Shaping a nanobody against ribosomal protein uS8

A leucine on a loop of uS8, a protein of the small subunit of the bacterial ribosome, offered the starting nanobody a hydrophobic knob to gather around. That design was altered through a succession of variants, each made from and compared with the best design so far, the incumbent. All structures and all shifts in binding described here were computed predictions, and none was checked by measurement.

Target sequence: MMMTDPIADMLTRIRNAVLAGRRSVEIPASKLKKALAEILQKEGFVEQIELTDAKPAMLMLTLTYRGKQPAIHHIARESKPGHRQYRPADELTSVLNGYGISIISTSQGLMTNKEARKRGIGGEVICSVY

Starting nanobody sequence: QVQLQESGGGLVQAGGSLRLSCAASGTISSAILVGWYRQAPGKERELVAGILANGTIIYADSVKGRFTISRDNAKNTVYLQMNSLKPEDTAVYYCAVFFPSKEGSYRPKEYWGQGTQVTVSS

Predicted structure:
């Protein structure tokens, strides 16, 4: 089943916010998008995640900056409709020799390439961040 | 295919300076990251300083304010000026270049130099 691409929408909103120098971005809320945002937060790319009282509900992401430099320099959709990127655990390579991450959709949920490899499970390469 | 050759390493007293150079056999202007990594004995290799495709310069926290990365695209050369050196900076320093690949940005084409030893004595 090909996922309609709400992840691509989320990543585009984040990328546009970063390019515009904005410190926050609103994204229509969903469990999948919240899970992805939580990984970004754990990895230091997002400072805070808030669920708004708006209708429909939105995730407000506060983007991490170190001075004037955003923590996110690059964020890209990897697996796309028509060209899915499934990889076994041993093919989940280090992004820029560990400087960046990829986020993997596995049978156990979303996780980083490092965590997926540690668990010995493969999955779909959703996006890369650095 | 790009070949990378580092130079400028050596032995230096704490507080001293060294300038590393990395000459590339071809253009590096299209790289998504060009920079310097280091590996101390018994430790994992870590990024020291890099220049991203958009020109953004990144540094490891441990070297900020002491090291300066630069490049000369006409000469396909990357430099690392290392000032106020500490014994903790002792490592093999590697030049690395990462290019886009058709397989996706999570698997860039990567090229590494052979490394140059930097030893900082107390």
């Amino acid at each position: 089943m090909m996922m309609t691409d709400p992840i691509a929408d989320m990543l585009t909103r984040i990328r546009n916010a970063v390019l515009a120098g904005r410190r926050s971005v609103e994204i229509p809320a969903s469990k999948l998008k919240k899970a992805l945002a939580e990984i970004l937060q754990k990895e230091g790319f997002v400072e805070q995640i808030e669920l708004t009282d708006a209708k429909p509900a939105m995730l407000m992401l506060t983007l991490t900056y170190r001075g004037k430099q955003p923590a996110i320099h690059h964020i890209a959709r990897e697996s796309k409709p028509g060209h899915r990127q499934y990889r076994p655990a041993d093919e989940l390579t280090s992004v820029l020799n560990g400087y960046g991450i990829s986020i993997i959709s596995t049978s156990q949920g979303l996780m980083t390439n490092k965590e997926a490899r540690k668990r010995g499970i493969g999955g779909e390469v959703i996006c890369s961040v650095y | 295919q790009v070949q990378l050759q580092e130079s400028g390493g050596g032995l230096v007293q704490a507080g001293g300076s060294l300038r590393l150079s990395c000459a590339a056999s071809g253009t590096i202007s299209s790289a998504i990251l060009v920079g310097w990594y280091r590996q101390a004995p018994g430790k994992e290799r870590e990024l020291v300083a890099g220049i991203l495709a958009n020109g953004t310069i990144i540094y490891a926290d441990s070297v900020k304010g002491r090291f300066t990365i630069s490049r000369d695209n006409a000469k396909n050369t990357v430099y690392l000026q290392m000032n106020s050196l500490k014994p903790e900076d002792t490592a093999v320093y590697y030049c690395a270049v990462f290019f886009p690949s058709k397989e996706g940005s999570y698997r860039p084409k990567e090229y590494w130099g052979q490394g140059t030893q930097v030893t900082v004595s107390s």

Residues are numbered sequentially along each chain, without an antibody numbering scheme. The leucine, target L96, lay against binder I32 and L33 of CDR1 and F98 of CDR3. From the binder's framework, Y37 hydrogen-bonded to the backbone of target L96, R45 bonded to target N97, and L47 rested on target Y99. CDR2 met target Q69, H73, Y99 and Y130, while CDR3 reached target H74, E78, Q85, R87, V125 and S128.

The first variant combined L52→F and N54→D in CDR2 and was more likely to bind, by the model. Binder L52 had lain against target H73 and Y130, and the phenylalanine reached Y99 as well. Binder N54 had no lasting contact, whereas the aspartate grazed target H73. Elsewhere, binder I32 left target L96 and binder S105 lost its hydrogen bond to target S128. A flat ring plausibly suited this aromatic patch, although the pair of substitutions could not be credited separately. Both were carried forward.

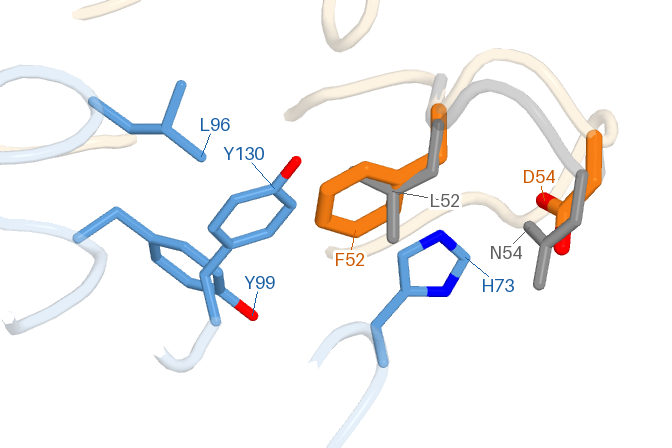
Binder L52→F and N54→D are shown with target H73, L96, Y99 and Y130, with old side chains gray, new ones orange and target residues blue, as in every close-up. Only one of the repeated predictions is pictured each time, with dashes for its possible hydrogen bonds; the text goes by what most predictions agree on, which may be fewer bonds.

G104→L and Y106→V, made together in CDR3, left the nanobody far less likely to bind in the model. Binder G104 had only brushed target E78, but Y106 had rested against target E78 and V125 and hydrogen-bonded to Q85 and R87. The variant could not be placed reliably on the target. Valine lacks the reach and hydroxyl of tyrosine, and leucine lacks the backbone freedom of glycine, so either might have been responsible.

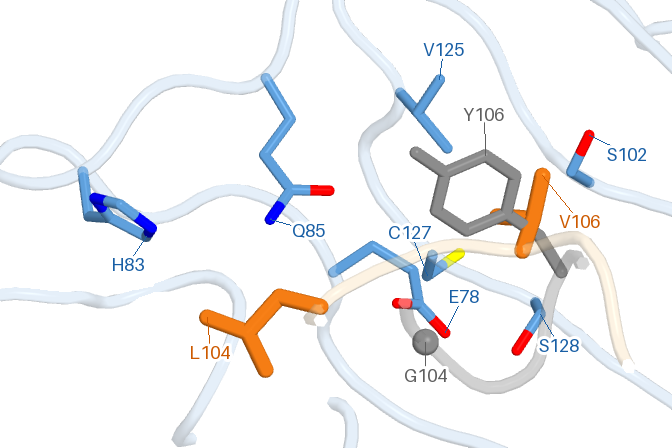
Binder G104→L and Y106→V are shown with target E78, H83, Q85, S102, V125, C127 and S128.

The model rated R107→W, also in CDR3, less likely to bind. Although the binder's arginine lay near the similarly charged target R87, it formed a salt bridge with target E91 and a hydrogen bond to that residue's backbone. Tryptophan settled instead against target L92, T93 and V95, and binder S105 lost its bonds to target H74 and the backbone of E78. The new packing apparently did not repay the polar interactions given up.

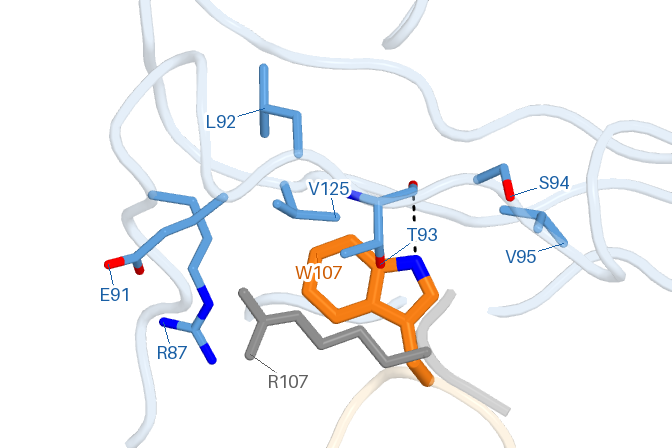
Binder R107→W is shown with target R87, E91, L92, T93, S94, V95 and V125.

With F52→V and D54→N in CDR2, the modelled likelihood of binding fell steeply. The ring against target H73, Y99 and Y130 and the aspartate beside H73 were both gone, and no dependable binding arrangement emerged. Since the starting design had docked with N54, suspicion fell mainly on the valine, which was probably too short to fill the aromatic patch.

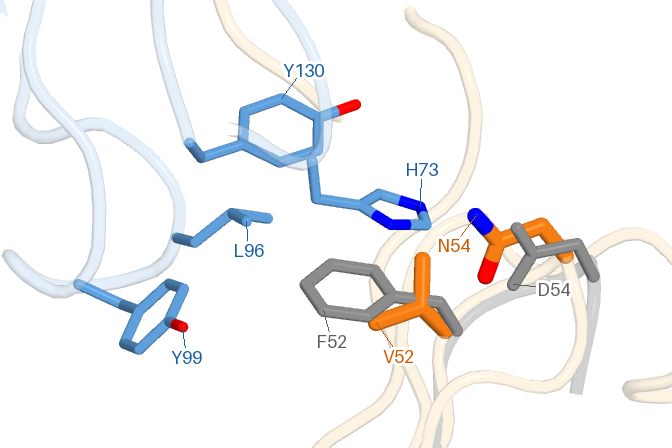
Binder F52→V and D54→N are shown with target H73, L96, Y99 and Y130, with the variant laid onto the earlier design's pose.

Y106→S, made alone in CDR3, was less likely to bind according to the model. Serine only skimmed target E78 and S128, giving up the tyrosine's contact with V125 and its bonds to Q85 and R87. Binder S105 also drew away from target H74. A hydroxyl by itself seemed insufficient without the ring that supplied packing surface and carried it toward its partners.

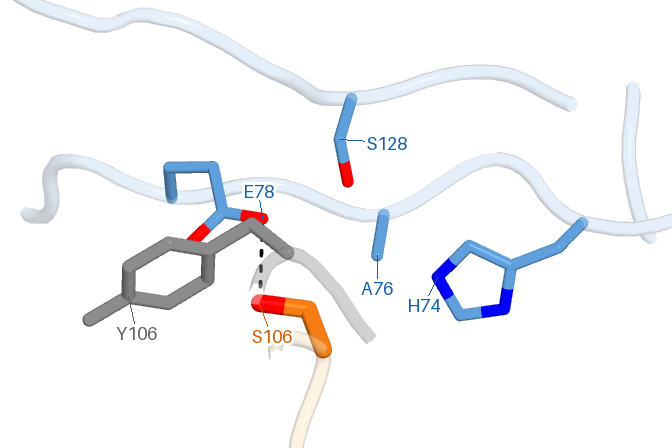
Binder Y106→S is shown with target H74, A76, E78 and S128, with the old binder laid onto the new pose.

A53→E in CDR2 made binding more likely, by the model, and this variant became the incumbent. Neither the alanine nor the glutamate held a persistent contact with the target, so the contacts did not explain the gain. An effect on loop shape or longer-range electrostatics was possible.

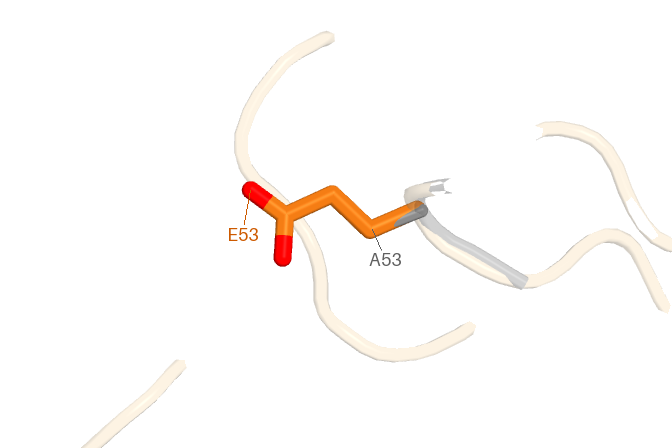
Binder A53→E is shown, with no target residue near enough to be drawn.

The CDR3 substitution E103→N lowered the predicted chance of binding. The binder's glutamate had just reached target Q85, and the shorter, neutral asparagine touched nothing consistently. So faint a contact was a thin explanation, though the negative charge might have helped in a region that included target R87.

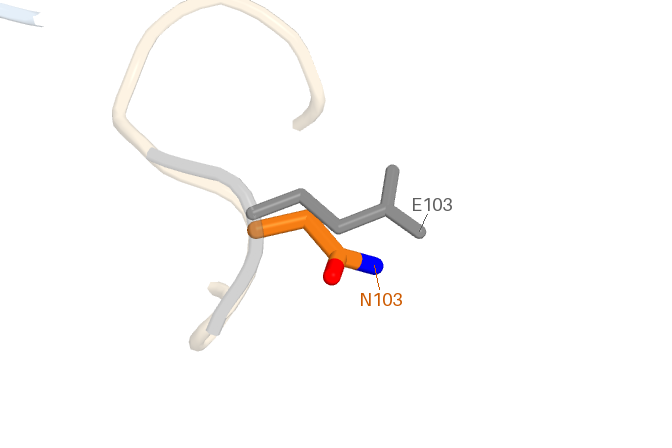
Binder E103→N is shown, with no target residue in drawing range.

D54→S in CDR2 was likewise less likely to bind in the model. Serine lost the aspartate's glancing contact with target H73. This single substitution showed that position 54 mattered in its own right, perhaps because a carboxylate was a better neighbour for the histidine.

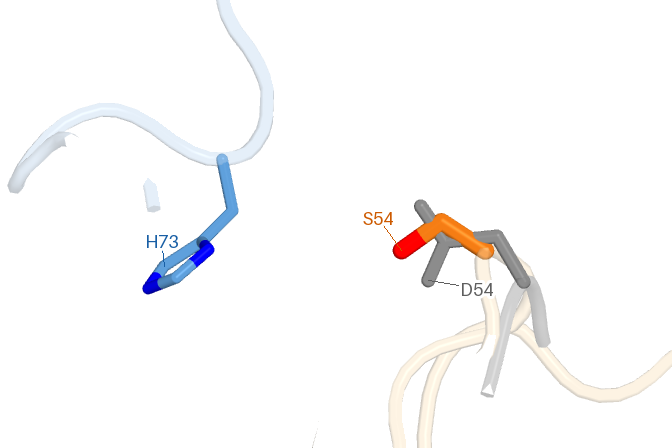
Binder D54→S is shown with target H73.

For T56→N, also in CDR2, the model judged binding less likely. The threonine had made only light contact with target Q69 and H73, while the asparagine pressed against both. The contacts therefore did not account for the loss, and closer contact alone was no guarantee of a better design.

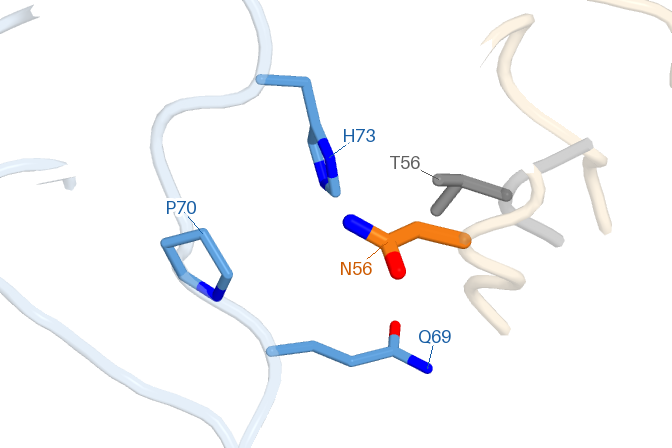
Binder T56→N is shown with target Q69, P70 and H73.

Restoring the original CDR2 leucine with F52→L gave a variant far less likely to bind, by the model. In this incumbent the phenylalanine lay against target H73 and Y130, whereas leucine touched H73 and Y99 but not Y130. New hydrogen bonds from binder D54 to target H73 and from binder T56 to target Q69 did not compensate. This variant isolated the value of phenylalanine, whose broad face presumably fitted the target's rings better than a branched aliphatic group.

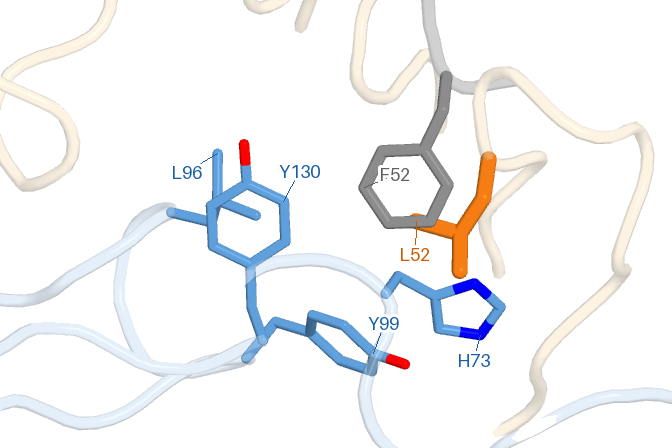
Binder F52→L is shown with target H73, L96, Y99 and Y130.

I58→G in CDR2 sharply reduced the modelled likelihood of binding. The isoleucine had covered target Y99, and glycine managed only a faint touch on H73. Binder T56, I57 and D61 gained polar interactions with target H73, Q69 and R66, respectively, while binder I32 left target Y130 and binder Y106 lost its backbone bond to target E78. The loss of nonpolar cover over Y99 probably outweighed the gains.

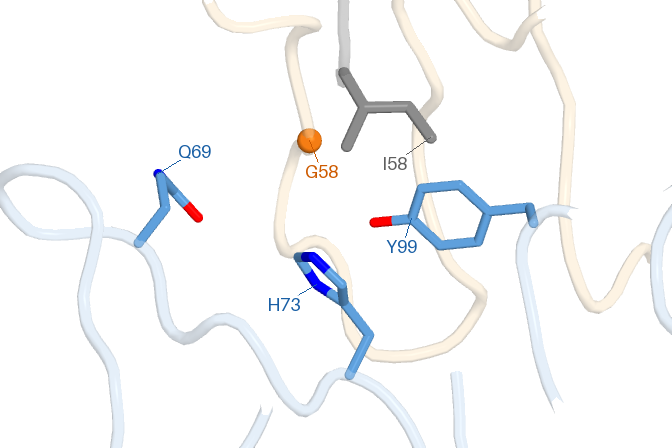
Binder I58→G is shown with target Q69, H73 and Y99.

The CDR3 pair G104→T and Y106→D was much less likely to bind, as modelled. Neither new residue kept a stable contact, so the tyrosine's interactions with target E78, Q85, R87 and V125 vanished, and binder S105 came away from target H74. Aspartate might also have been repelled by target E78. The damage exceeded that of Y106→S, but position 104 was never changed alone and its share remained uncertain.

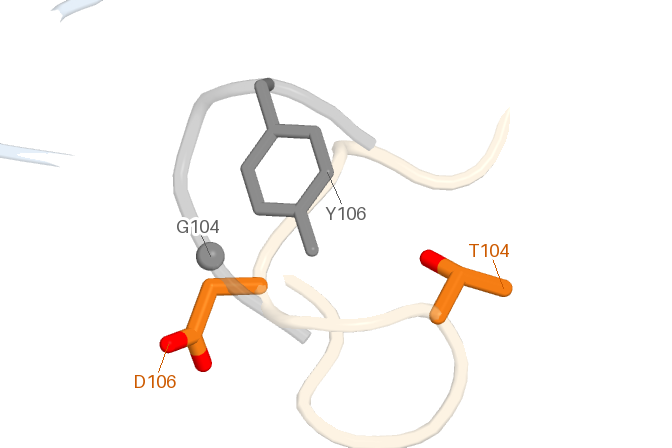
Binder G104→T and Y106→D are shown with the old binder laid onto the new pose and no target residue close enough to draw.

With I58→N in CDR2, the model found binding far less likely. The asparagine still lay against target Y99 and even hydrogen-bonded to it, and binder T56 gained a bond to target H73. Taken with the glycine result, this suggested that the site needed a hydrophobic side chain. An amide must shed water to enter an interface, and a new hydrogen bond may not cover that cost.

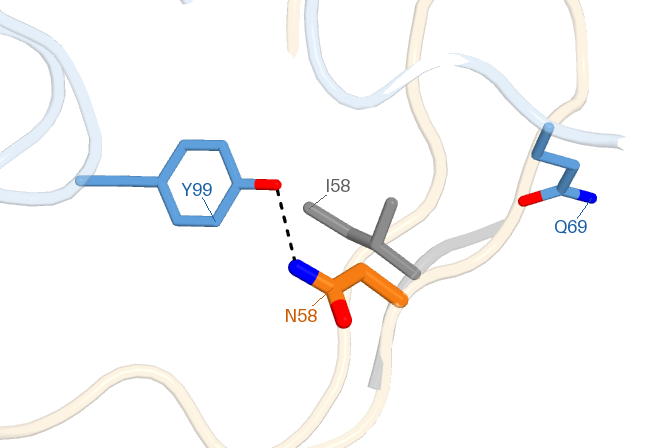
Binder I58→N is shown with target Q69 and Y99.

P108→F in CDR3 produced a nanobody more likely to bind, by the model. Proline had scarcely reached target L96, whereas phenylalanine nestled against both L96 and Y130. Binder Y106 gained contact with target S128, and binder R107 a bond to the backbone of target E91, although the binder's loop lost backbone bonds to target E78 and some contact with H74. The ring appeared to fill space between the central leucine and the aromatic patch. This variant became the incumbent.

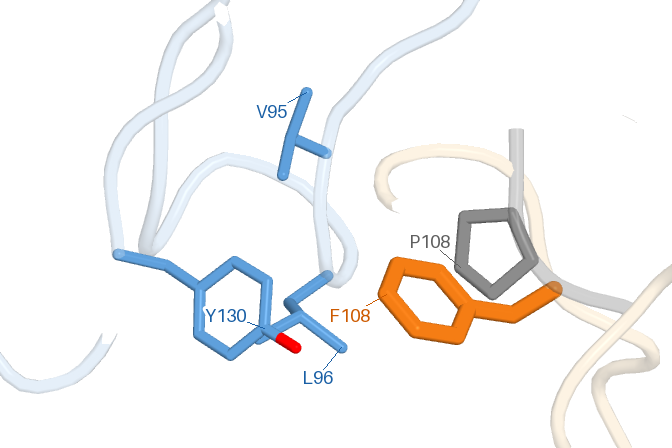
Binder P108→F is shown with target V95, L96 and Y130.

Combining I32→V in CDR1 with F52→M in CDR2 made binding less likely in the model. Valine still touched target Y130, and methionine retained all the phenylalanine's partners, target H73, Y99 and Y130. Binder S105 and Y106 gained bonds to target E78 and R87, respectively, while Y106 left target S128. A smaller residue at 32 or a flexible, nonaromatic one at 52 might have fitted less snugly, but the effects could not be separated.

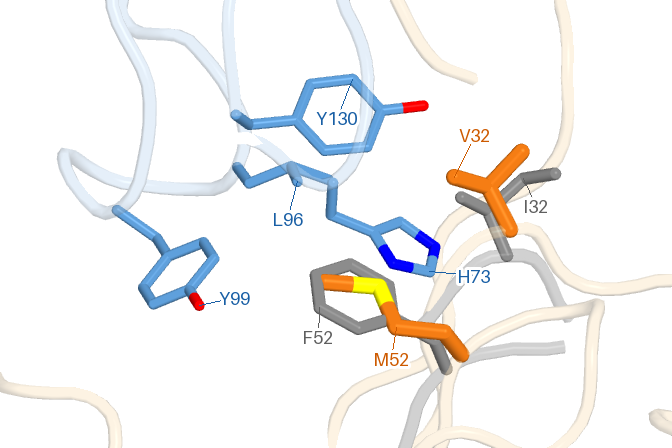
Binder I32→V and F52→M are shown with target H73, L96, Y99 and Y130.

The conservative CDR1 substitution L33→I was less likely to bind, according to the model. Leucine had sat firmly against target L96, but isoleucine only grazed it, and binder F52 lost contact with target Y99. The two side chains have the same volume, so branching nearer the backbone probably spoiled the fit.

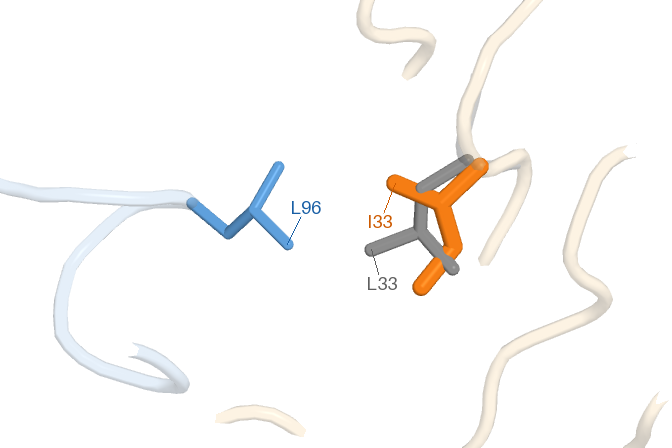
Binder L33→I is shown with target L96.

I57→S in CDR2 left the predicted likelihood of binding essentially unchanged, and the incumbent was kept. Neither residue held a regular target contact, and new bonds from binder E53 to target H73 and from the backbone of binder S105 to target E78 brought no clear advantage. Unlike its neighbour I58, this isoleucine seemed dispensable.

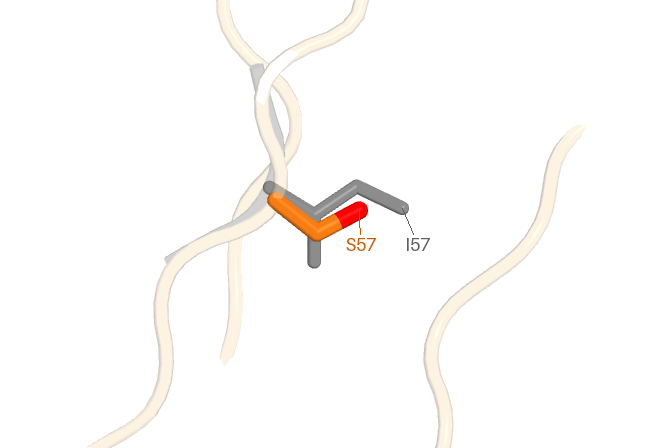
Binder I57→S is shown, with no target residue near enough to appear.

F52→L was tried again in CDR2, now with F108 present, and the variant was far less likely to bind, by the model. Leucine kept target H73 and Y99 but again missed Y130. Binder T56 moved against target H73, while binder E44 lost a salt bridge to target K114 and binder R107 its bond to the backbone of target E91. The ring at 108 apparently could not stand in for the ring at 52.

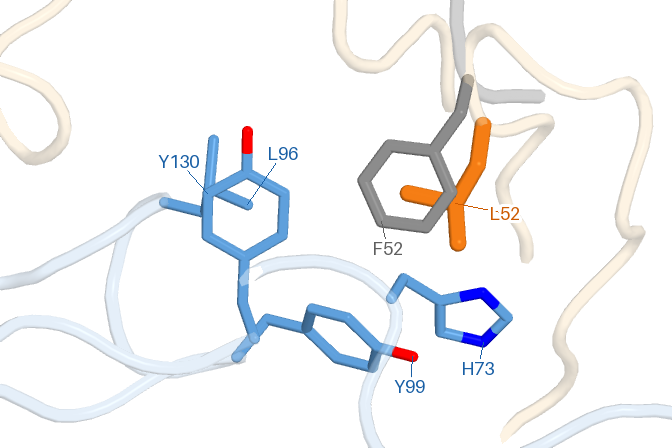
Binder F52→L is shown in the F108 background with target H73, L96, Y99 and Y130.

The best design overall carried L52→F, A53→E, N54→D and P108→F. By the model it was far more likely to bind than the starting nanobody, and its interface was predicted with confidence.

Final nanobody sequence: QVQLQESGGGLVQAGGSLRLSCAASGTISSAILVGWYRQAPGKERELVAGIFEDGTIIYADSVKGRFTISRDNAKNTVYLQMNSLKPEDTAVYYCAVFFPSKEGSYRFKEYWGQGTQVTVSS

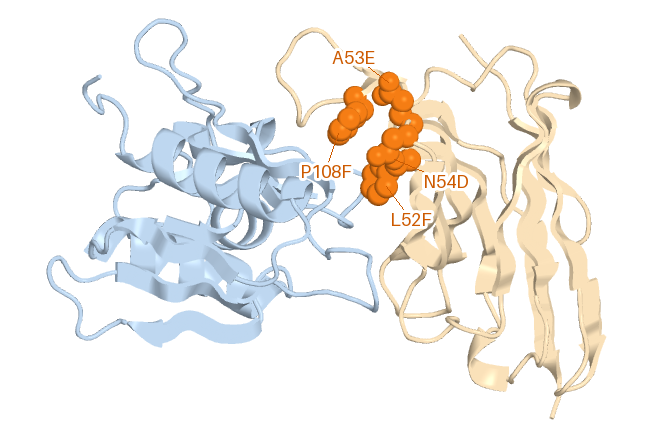
The whole final complex is shown with the target pale blue, the binder pale orange and the side chains that differ from the start as orange spheres.

The predictions favored close hydrophobic packing around target L96 and the aromatic patch of H73, Y99 and Y130. On the binder, this meant phenylalanine at 52 and 108, leucine at 33 and isoleucine at 58. Beside that core, they favored tyrosine at 106 to span target E78, Q85 and V125, arginine at 107 near target E91, and threonine at 56. Acidic residues at binder 53, 54 and 103 were preferred to the alternatives tried, despite little direct contact. The contacts of binder Y37, R45, L47, F98, S105 and W112 were present at both start and finish, but these positions were never varied.

The predictions argued against aliphatic residues at binder 52, glycine or a polar amide at 58, and short side chains at 106, with the worst results at 106 coming when G104 was also replaced. Above all, they disfavored giving up a well-fitted hydrophobic side chain in exchange for extra hydrogen bonds.